Student: What is the starting design, and how does it sit on its target?

Tutor: It is a nanobody set against an M15 family peptidase from Pseudomonadota, and the prediction finds no convincing placement for it. All structures and outcomes here come from computation, with nothing measured experimentally.

Student: Here are the sequences, each numbered straight along its chain, without antibody numbering.

Target: MTWRQIVDRSEGHIARLAPGFKERVAKWYQELTAKRIPVLIYCSVRTPKEQDELYAQGRSKKGMKVTNAKGTPVAQSFHCYGRAVDAVPCANTAVGGYTPSWDDEKTYQLMRNCAEKYDLRWLSFETPHFEDATFKDWRALAGVATSAPQAEKPTTAARKVGIRKP

Starting binder: EVQLVESGGGLVQPGGSLRLSCAASGRKISNFNIGWFRQAPGKGRELVASIMRGGSDTYYPDSVEGRFTISRDNAKRMVYLQMNSLRAEDTAVYYCAAFRRNVDGEFEYYWGQGTQVTVSS

Predicted complex (target, then binder):
């Protein structure tokens, strides 16, 4: 992937996030770009139905378990409220372009250090995961929501979040 | 890449116990779900234990539940399978596998070369 493609995909995910959180993630992402750290946000909003499909794996569906969080009747994942992202730093390849660098612990720590001032929280057992630190847990999110948030589609117009092109 | 090497296989009598180890190198395994699979001659691979990347959630099929226990030590890059009350039908090549969803939502699997377990008198 080119750095432009990484940014475009990441901005598409940021655009889907819940208000307030969206702006903090955008500022966090802008800071990482300014530090010349290519980061791919590859997951953001998940519907309660999608969450239940993941939950069913290794239970009612074949495969290995991948989550303990249900989507219904009350969503138990920050992703279902538009208040989490999964992100991976990317490394330049010998032939040009970028590829996910899953084991880059030093860069993940930089991403985490930058995240704290924007009220983003990470989980030590789920390295790519960043979530809204203004909520203690999913129960706090469920307490303020009347329904799971719907994914907001990215606009066709380019959204400037202050991300610099490499 | 994750590279996995299994060890601890061997010959054991029915009712005996065996502990398999899986050493990971290359990539850090803390971001991976880990599973043990087995393959008897002429059969497909079957999952016998899995553990989520968080380290506490496990799964076992009915055929081994109560007899097999998976564990992981992310700091040592090790995964273990404790096998108790072994039976002849547990005879197989045992594989360690690491897996996660990639950036496109597809599962990626990395396999070890396997270790032979033989349960015989």
């Amino acid at each position: 992937m080119t750095w432009r493609q990484i940014v475009d995909r990441s901005e598409g995910h940021i655009a889907r996030l819940a208000p307030g959180f969206k702006e903090r993630v955008a500022k966090w992402y802008q800071e990482l770009t300014a530090k010349r750290i290519p980061v791919l946000i590859y997951c953001s909003v998940r519907t309660p139905k999608e969450q239940d499909e993941l939950y069913a794996q290794g239970r009612s569906k074949k495969g290995m378990k991948v989550t303990n969080a249900k989507g219904t009747p009350v969503a138990q994942s920050f992703h279902c409220y538009g208040r989490a992202v999964d992100a991976v730093p990317c490394a330049n390849t010998a032939v040009g372009g970028y590829t996910p660098s899953w084991d880059d612990e030093k860069t993940y720590q930089l991403m985490r250090n930058c995240a704290e001032k924007y009220d983003l929280r990470w989980l030590s057992f789920e390295t790519p995961h960043f979530e809204d630190a203004t909520f203690k847990d999913w129960r706090a999110l469920a307490g303020v929501a009347t329904s799971a948030p719907q994914a907001e589609k990215p606009t066709t117009a380019a959204r400037k979040v202050g991300i610099r092109k490499p | 890449e994750v590279q996995l090497v299994e060890s601890g296989g061997g010959l054991v009598q029915p009712g005996g116990s065996l502990r398999l180890s899986c050493a990971a190198s290359g990539r850090k395994i803390s971001n991976f779900n880990i599973g043990w699979f087995r393959q008897a001659p002429g059969k497909g691979r079957e999952l016998v234990a899995s553990i989520m990347r968080g380290g506490s959630d496990t799964y076992y099929p009915d055929s081994v539940e109560g007899r097999f226990t998976i564990s992981r030590d992310n700091a040592k890059r090790m995964v273990y399978l404790q096998m108790n009350s072994l039976r002849a039908e547990d005879t197989a090549v045992y594989y360690c596998a690491a897996f996660r969803r990639n950036v496109d939502g597809e599962f990626e699997y990395y396999w070890g070369q396997g270790t032979q377990v033989t349960v015989s008198s």

What does V103->G do in the binder's CDR3?

Tutor: With no settled pose, V103 has no known partner. The candidate comes out behind in the prediction and is also unplaced. Glycine removes a branched side chain and can loosen a loop, but there are no contacts to confirm that as the cause.

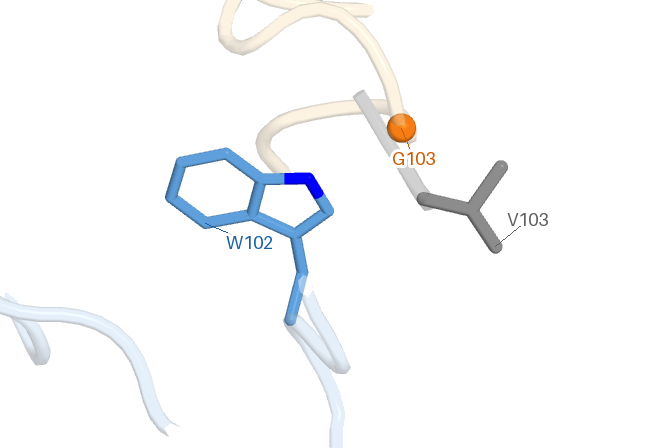
V103->G near target W102, with the old binder laid onto the new pose, the old side chain gray, the new one orange and target residues blue. In every panel, a dashed line is a polar contact in that particular model; a bond that most other predictions lack is treated as absent in the text.

Student: And D57->M + R100->K, in CDR2 and CDR3?

Tutor: Neither old residue has a dependable contact. This pair also comes out behind the start. It removes a negative charge and swaps one positive side chain for another, yet no clear pose emerges, and the two effects cannot be separated.

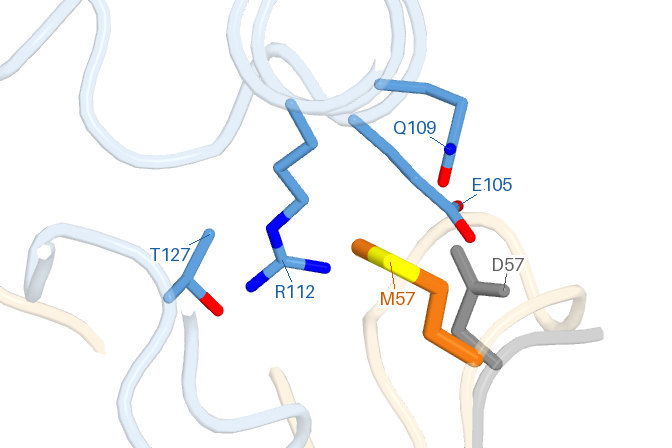
D57->M with target E105, Q109, R112 and T127, the old binder laid onto the new pose.

Student: How about S50->G in CDR2?

Tutor: What S50 touches is likewise unknown. The prediction puts the candidate behind. It gives up a small polar side chain and remains unplaced, so contacts offer no explanation.

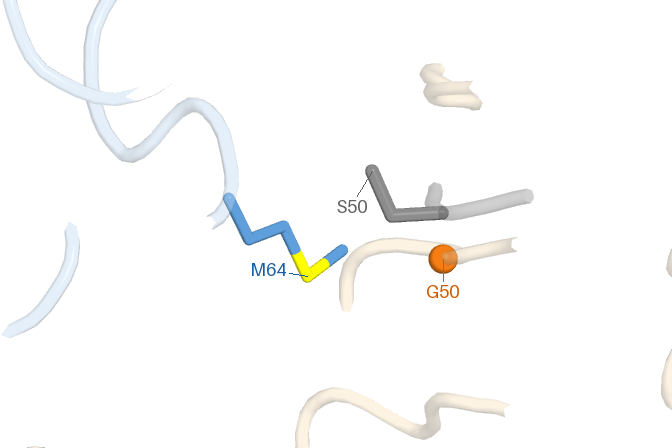
S50->G beside target M64.

Student: What about D57->T + V103->M?

Tutor: Again, neither starting residue has an established partner. The candidate comes out behind. A neutral residue in CDR2 and a longer hydrophobic one in CDR3 leave the pose uncertain, and neither can be blamed alone.

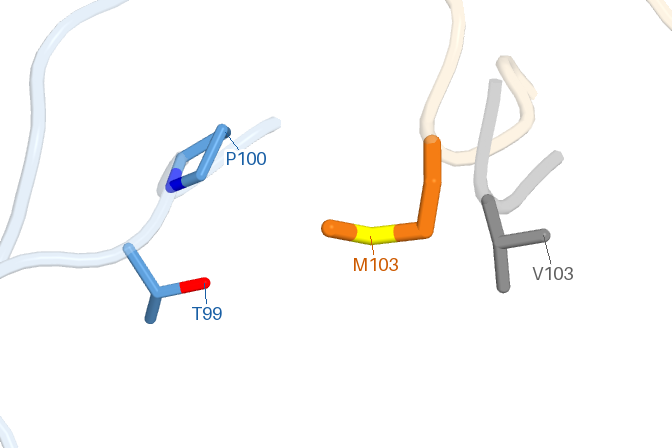
V103->M near target T99 and P100, the old binder laid onto the new pose.

Student: And S50->T?

Tutor: This keeps the hydroxyl of the unplaced serine and adds a methyl group. It falls behind in the prediction, still without a reliable pose. Serine does better than both glycine and threonine for reasons we cannot see, and the start remains the running best.

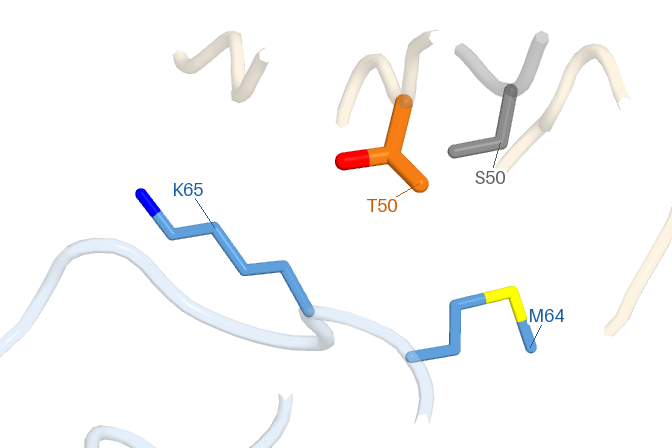
S50->T beside target M64 and K65.

Student: What happens with N31->H + R100->F, in CDR1 and CDR3?

Tutor: Neither N31 nor R100 has a defined contact. This candidate comes out far ahead in the prediction and becomes the running best, carrying both changes forward. The binder now has a definite pose. Its H31 hydrogen-bonds to the backbone of target W102 and rests against target W102 and T127, while its F100 also lies against that tryptophan. Two rings meeting a large aromatic loop residue probably provide an anchor, though this comparison cannot divide the credit.

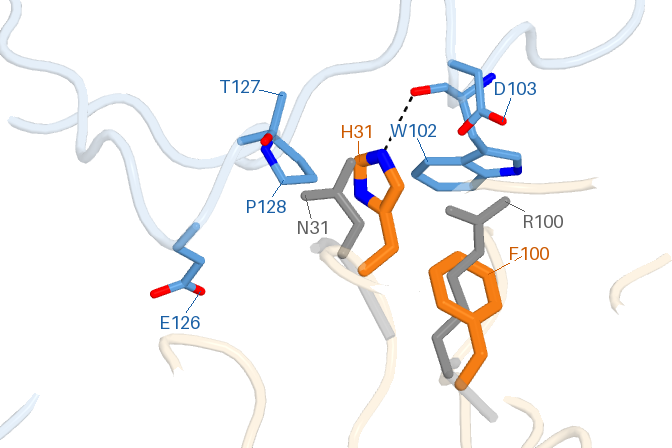
N31->H + R100->F with target W102, D103, E126, T127 and P128.

Student: What does N33->D + G35->S do in CDR1?

Tutor: Binder N33 hydrogen-bonds to the backbone of target K65, and binder G35 just grazes target M64. The pair comes out behind the running best. D33 lacks that bond and only brushes target K65 and V66, while S35 gains no real hold on M64. Aspartate cannot donate a hydrogen bond as asparagine can, which may matter, but the serine could contribute too.

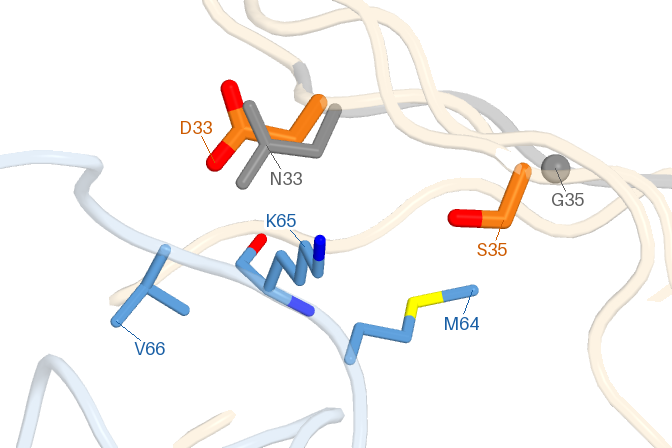
N33->D + G35->S with target M64, K65 and V66.

Student: And N33->W alone?

Tutor: It replaces the same asparagine, with its bond to the target K65 backbone. In the prediction it comes out ahead, so W33 joins the running best. The tryptophan hydrogen-bonds to the backbone of target V66 and presses against that valine. It seems to suit this loop by offering both a donor and a broad nonpolar face, which aspartate lacks. Neighbors adjust as well: binder F99 shifts from target V66 to G63, binder F107 gains target L54, and binder Y109 loses target M64.

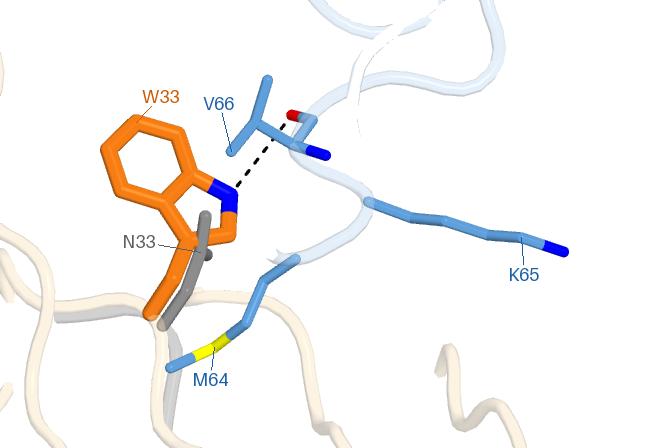
N33->W with target M64, K65 and V66.

Student: How does G26->P + G35->R fare, both in CDR1?

Tutor: Binder G26 has no lasting target contact, and G35 lightly touches target M64. The candidate lands far behind in the prediction. P26 finds no partner, while R35 lies against target M64 and hydrogen-bonds to the G63 backbone. But binder W33 trades its bond with target V66 for one with K65 and now touches M64. Binder F37 loses target M64, and binder F99 loses G63. The long arginine may displace a loop that already fits, although proline could also strain CDR1.

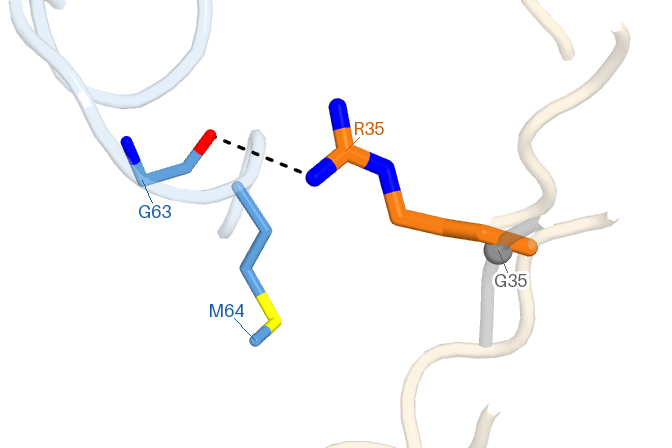
G35->R with target G63 and M64.

Student: What about R53->Y in CDR2?

Tutor: Binder R53 rests against target E126 and forms a salt bridge with it. The change comes out far behind. Tyrosine contacts target F125 and E126 but cannot pair charges, and neighboring binder M52 loses its contacts with target K65, V66 and T67. The salt bridge probably helps hold this whole stretch of CDR2 in place.

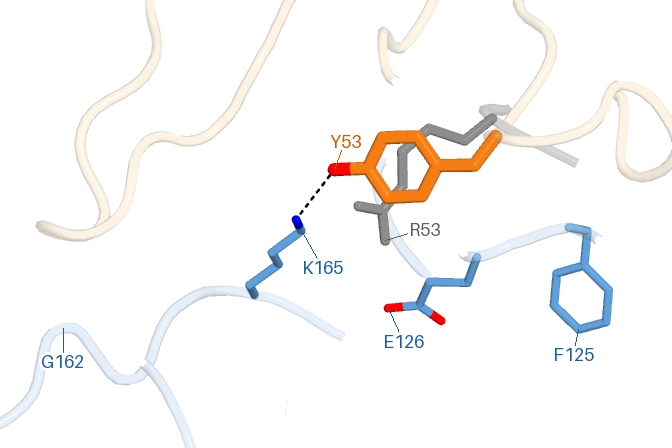
R53->Y with target F125, E126, G162 and K165.

Student: And R101->L in CDR3?

Tutor: Binder R101 leans on target L54 but sits near target R46, another positive charge. The candidate comes out about level in the prediction, and R101 stays. Leucine removes the like-charge pairing, but it loses L54 and only skims target W102. Relief from repulsion and lost packing may roughly cancel.

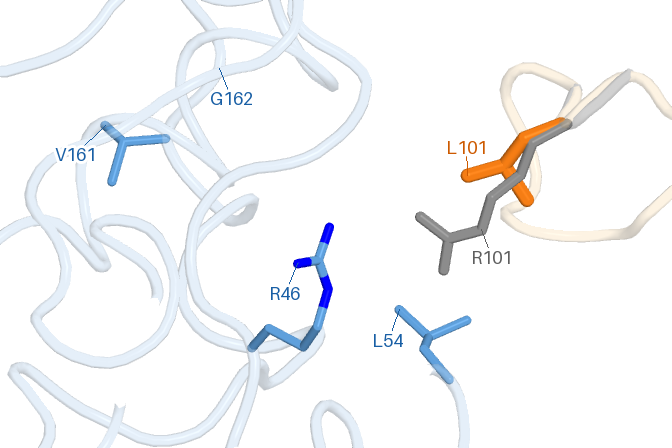
R101->L with target R46, L54, V161 and G162.

Student: What does F99->L do in the same loop?

Tutor: Binder F99 sits against target G63 and M64. Here the prediction puts the candidate far ahead, and L99 enters the running best. Leucine keeps M64 and gives up G63, while binder Y109 regains its contact with M64. A smaller hydrophobic side chain probably lets the surrounding residues close around the methionine, though that modest rearrangement may not explain so large a gain.

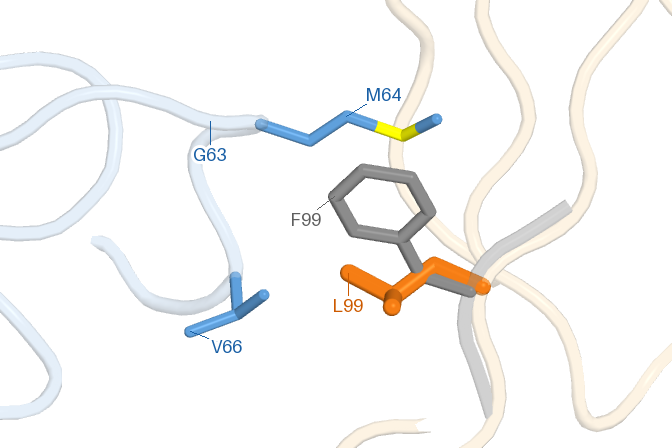
F99->L with target G63, M64 and V66.

Student: How about H31->I, back in CDR1?

Tutor: Binder H31 hydrogen-bonds to the target W102 backbone and nestles against target W102, T127 and P128. This candidate comes out far behind, and its pose is no longer trustworthy. Isoleucine has neither a flat ring nor a side chain able to hydrogen-bond. Since F100 is still present, the result suggests that histidine matters in its own right.

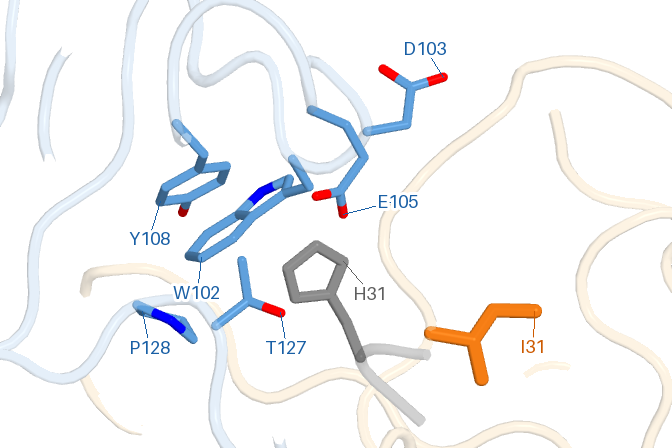
H31->I with target W102, D103, E105, Y108, T127 and P128.

Student: And S50->P + G54->R in CDR2?

Tutor: In the running best, binder S50 touches target M64, and binder G54 brushes target F125. The prediction leaves this pair far behind, with no dependable placement. Proline may disturb the backbone beside M64, or arginine may not fit where glycine sits, but we cannot tell which.

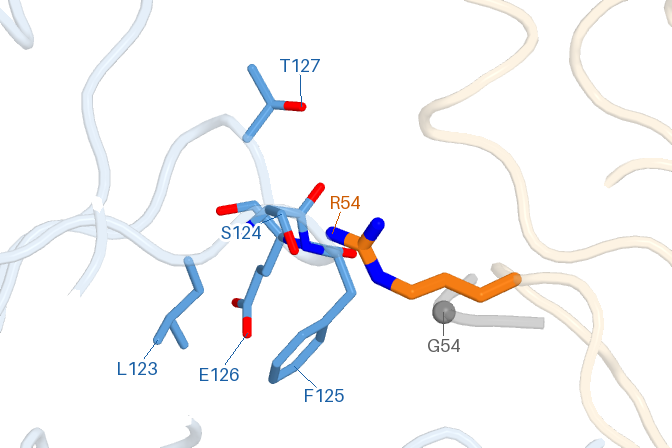
G54->R with target L123, S124, F125, E126 and T127, the variant laid onto the earlier design's pose.

Student: What about M52->R, also in CDR2?

Tutor: Binder M52 lies against target V66 and T67. The candidate comes out behind in the prediction. R52 forms a salt bridge with target E126, and binder K28 gains one with target E105. However, the methionine's packing disappears, along with the bond from binder W33 to the target V66 backbone. The added charge pairs apparently do not make up for the poorer fit on that loop.

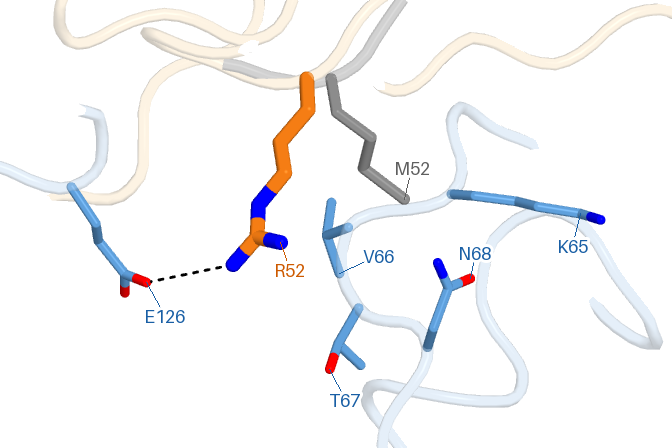
M52->R with target K65, V66, T67, N68 and E126.

Student: Which design is best overall?

Tutor: The one carrying N31->H + N33->W + F99->L + R100->F. It comes out far ahead of the start, with a confidently predicted interface, though whether it really binds is unknown.

Final binder: EVQLVESGGGLVQPGGSLRLSCAASGRKISHFWIGWFRQAPGKGRELVASIMRGGSDTYYPDSVEGRFTISRDNAKRMVYLQMNSLRAEDTAVYYCAALFRNVDGEFEYYWGQGTQVTVSS

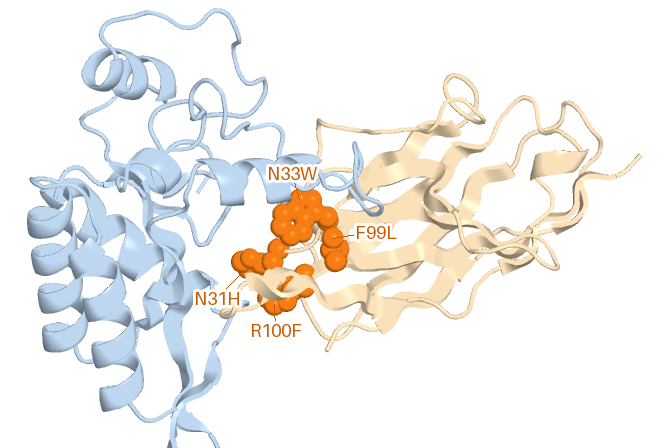
The whole final complex, with the target pale blue, the binder pale orange and side chains that differ from the start shown as orange spheres.

Student: So what does this target want from a binder?

Tutor: The predictions favor a hold on three loop regions. At target W102, they favor binder H31, a ring that can hydrogen-bond to the backbone, accompanied by aromatic F100. Binder R27 and V103 also touch that tryptophan, and R27 pairs with target D103.

Along target M64 to T67, they favor well-fitted nonpolar surfaces: tryptophan at binder position 33 for packing and a backbone bond, methionine at 52, and leucine over phenylalanine at 99. Binder F37, L47, S50 and Y109 complete the surroundings of target M64.

At target E126, they favor a positive partner at binder position 53. Elsewhere, binder D104 pairs with target R9 and binder F107 rests on target L54, Q57 and V66, though neither position is varied here. Binder position 101 accepts arginine or leucine about equally.

The predictions argue against giving up the histidine at binder position 31 or the charge at 53, and against trading the packing at 52 for a salt bridge. Replacing the small residues at 35, 50 and 54 also looks unpromising, although that evidence comes from paired changes or unplaced designs. Above all, they favor new contacts that leave the hold on target W102, the M64 loop and E126 intact.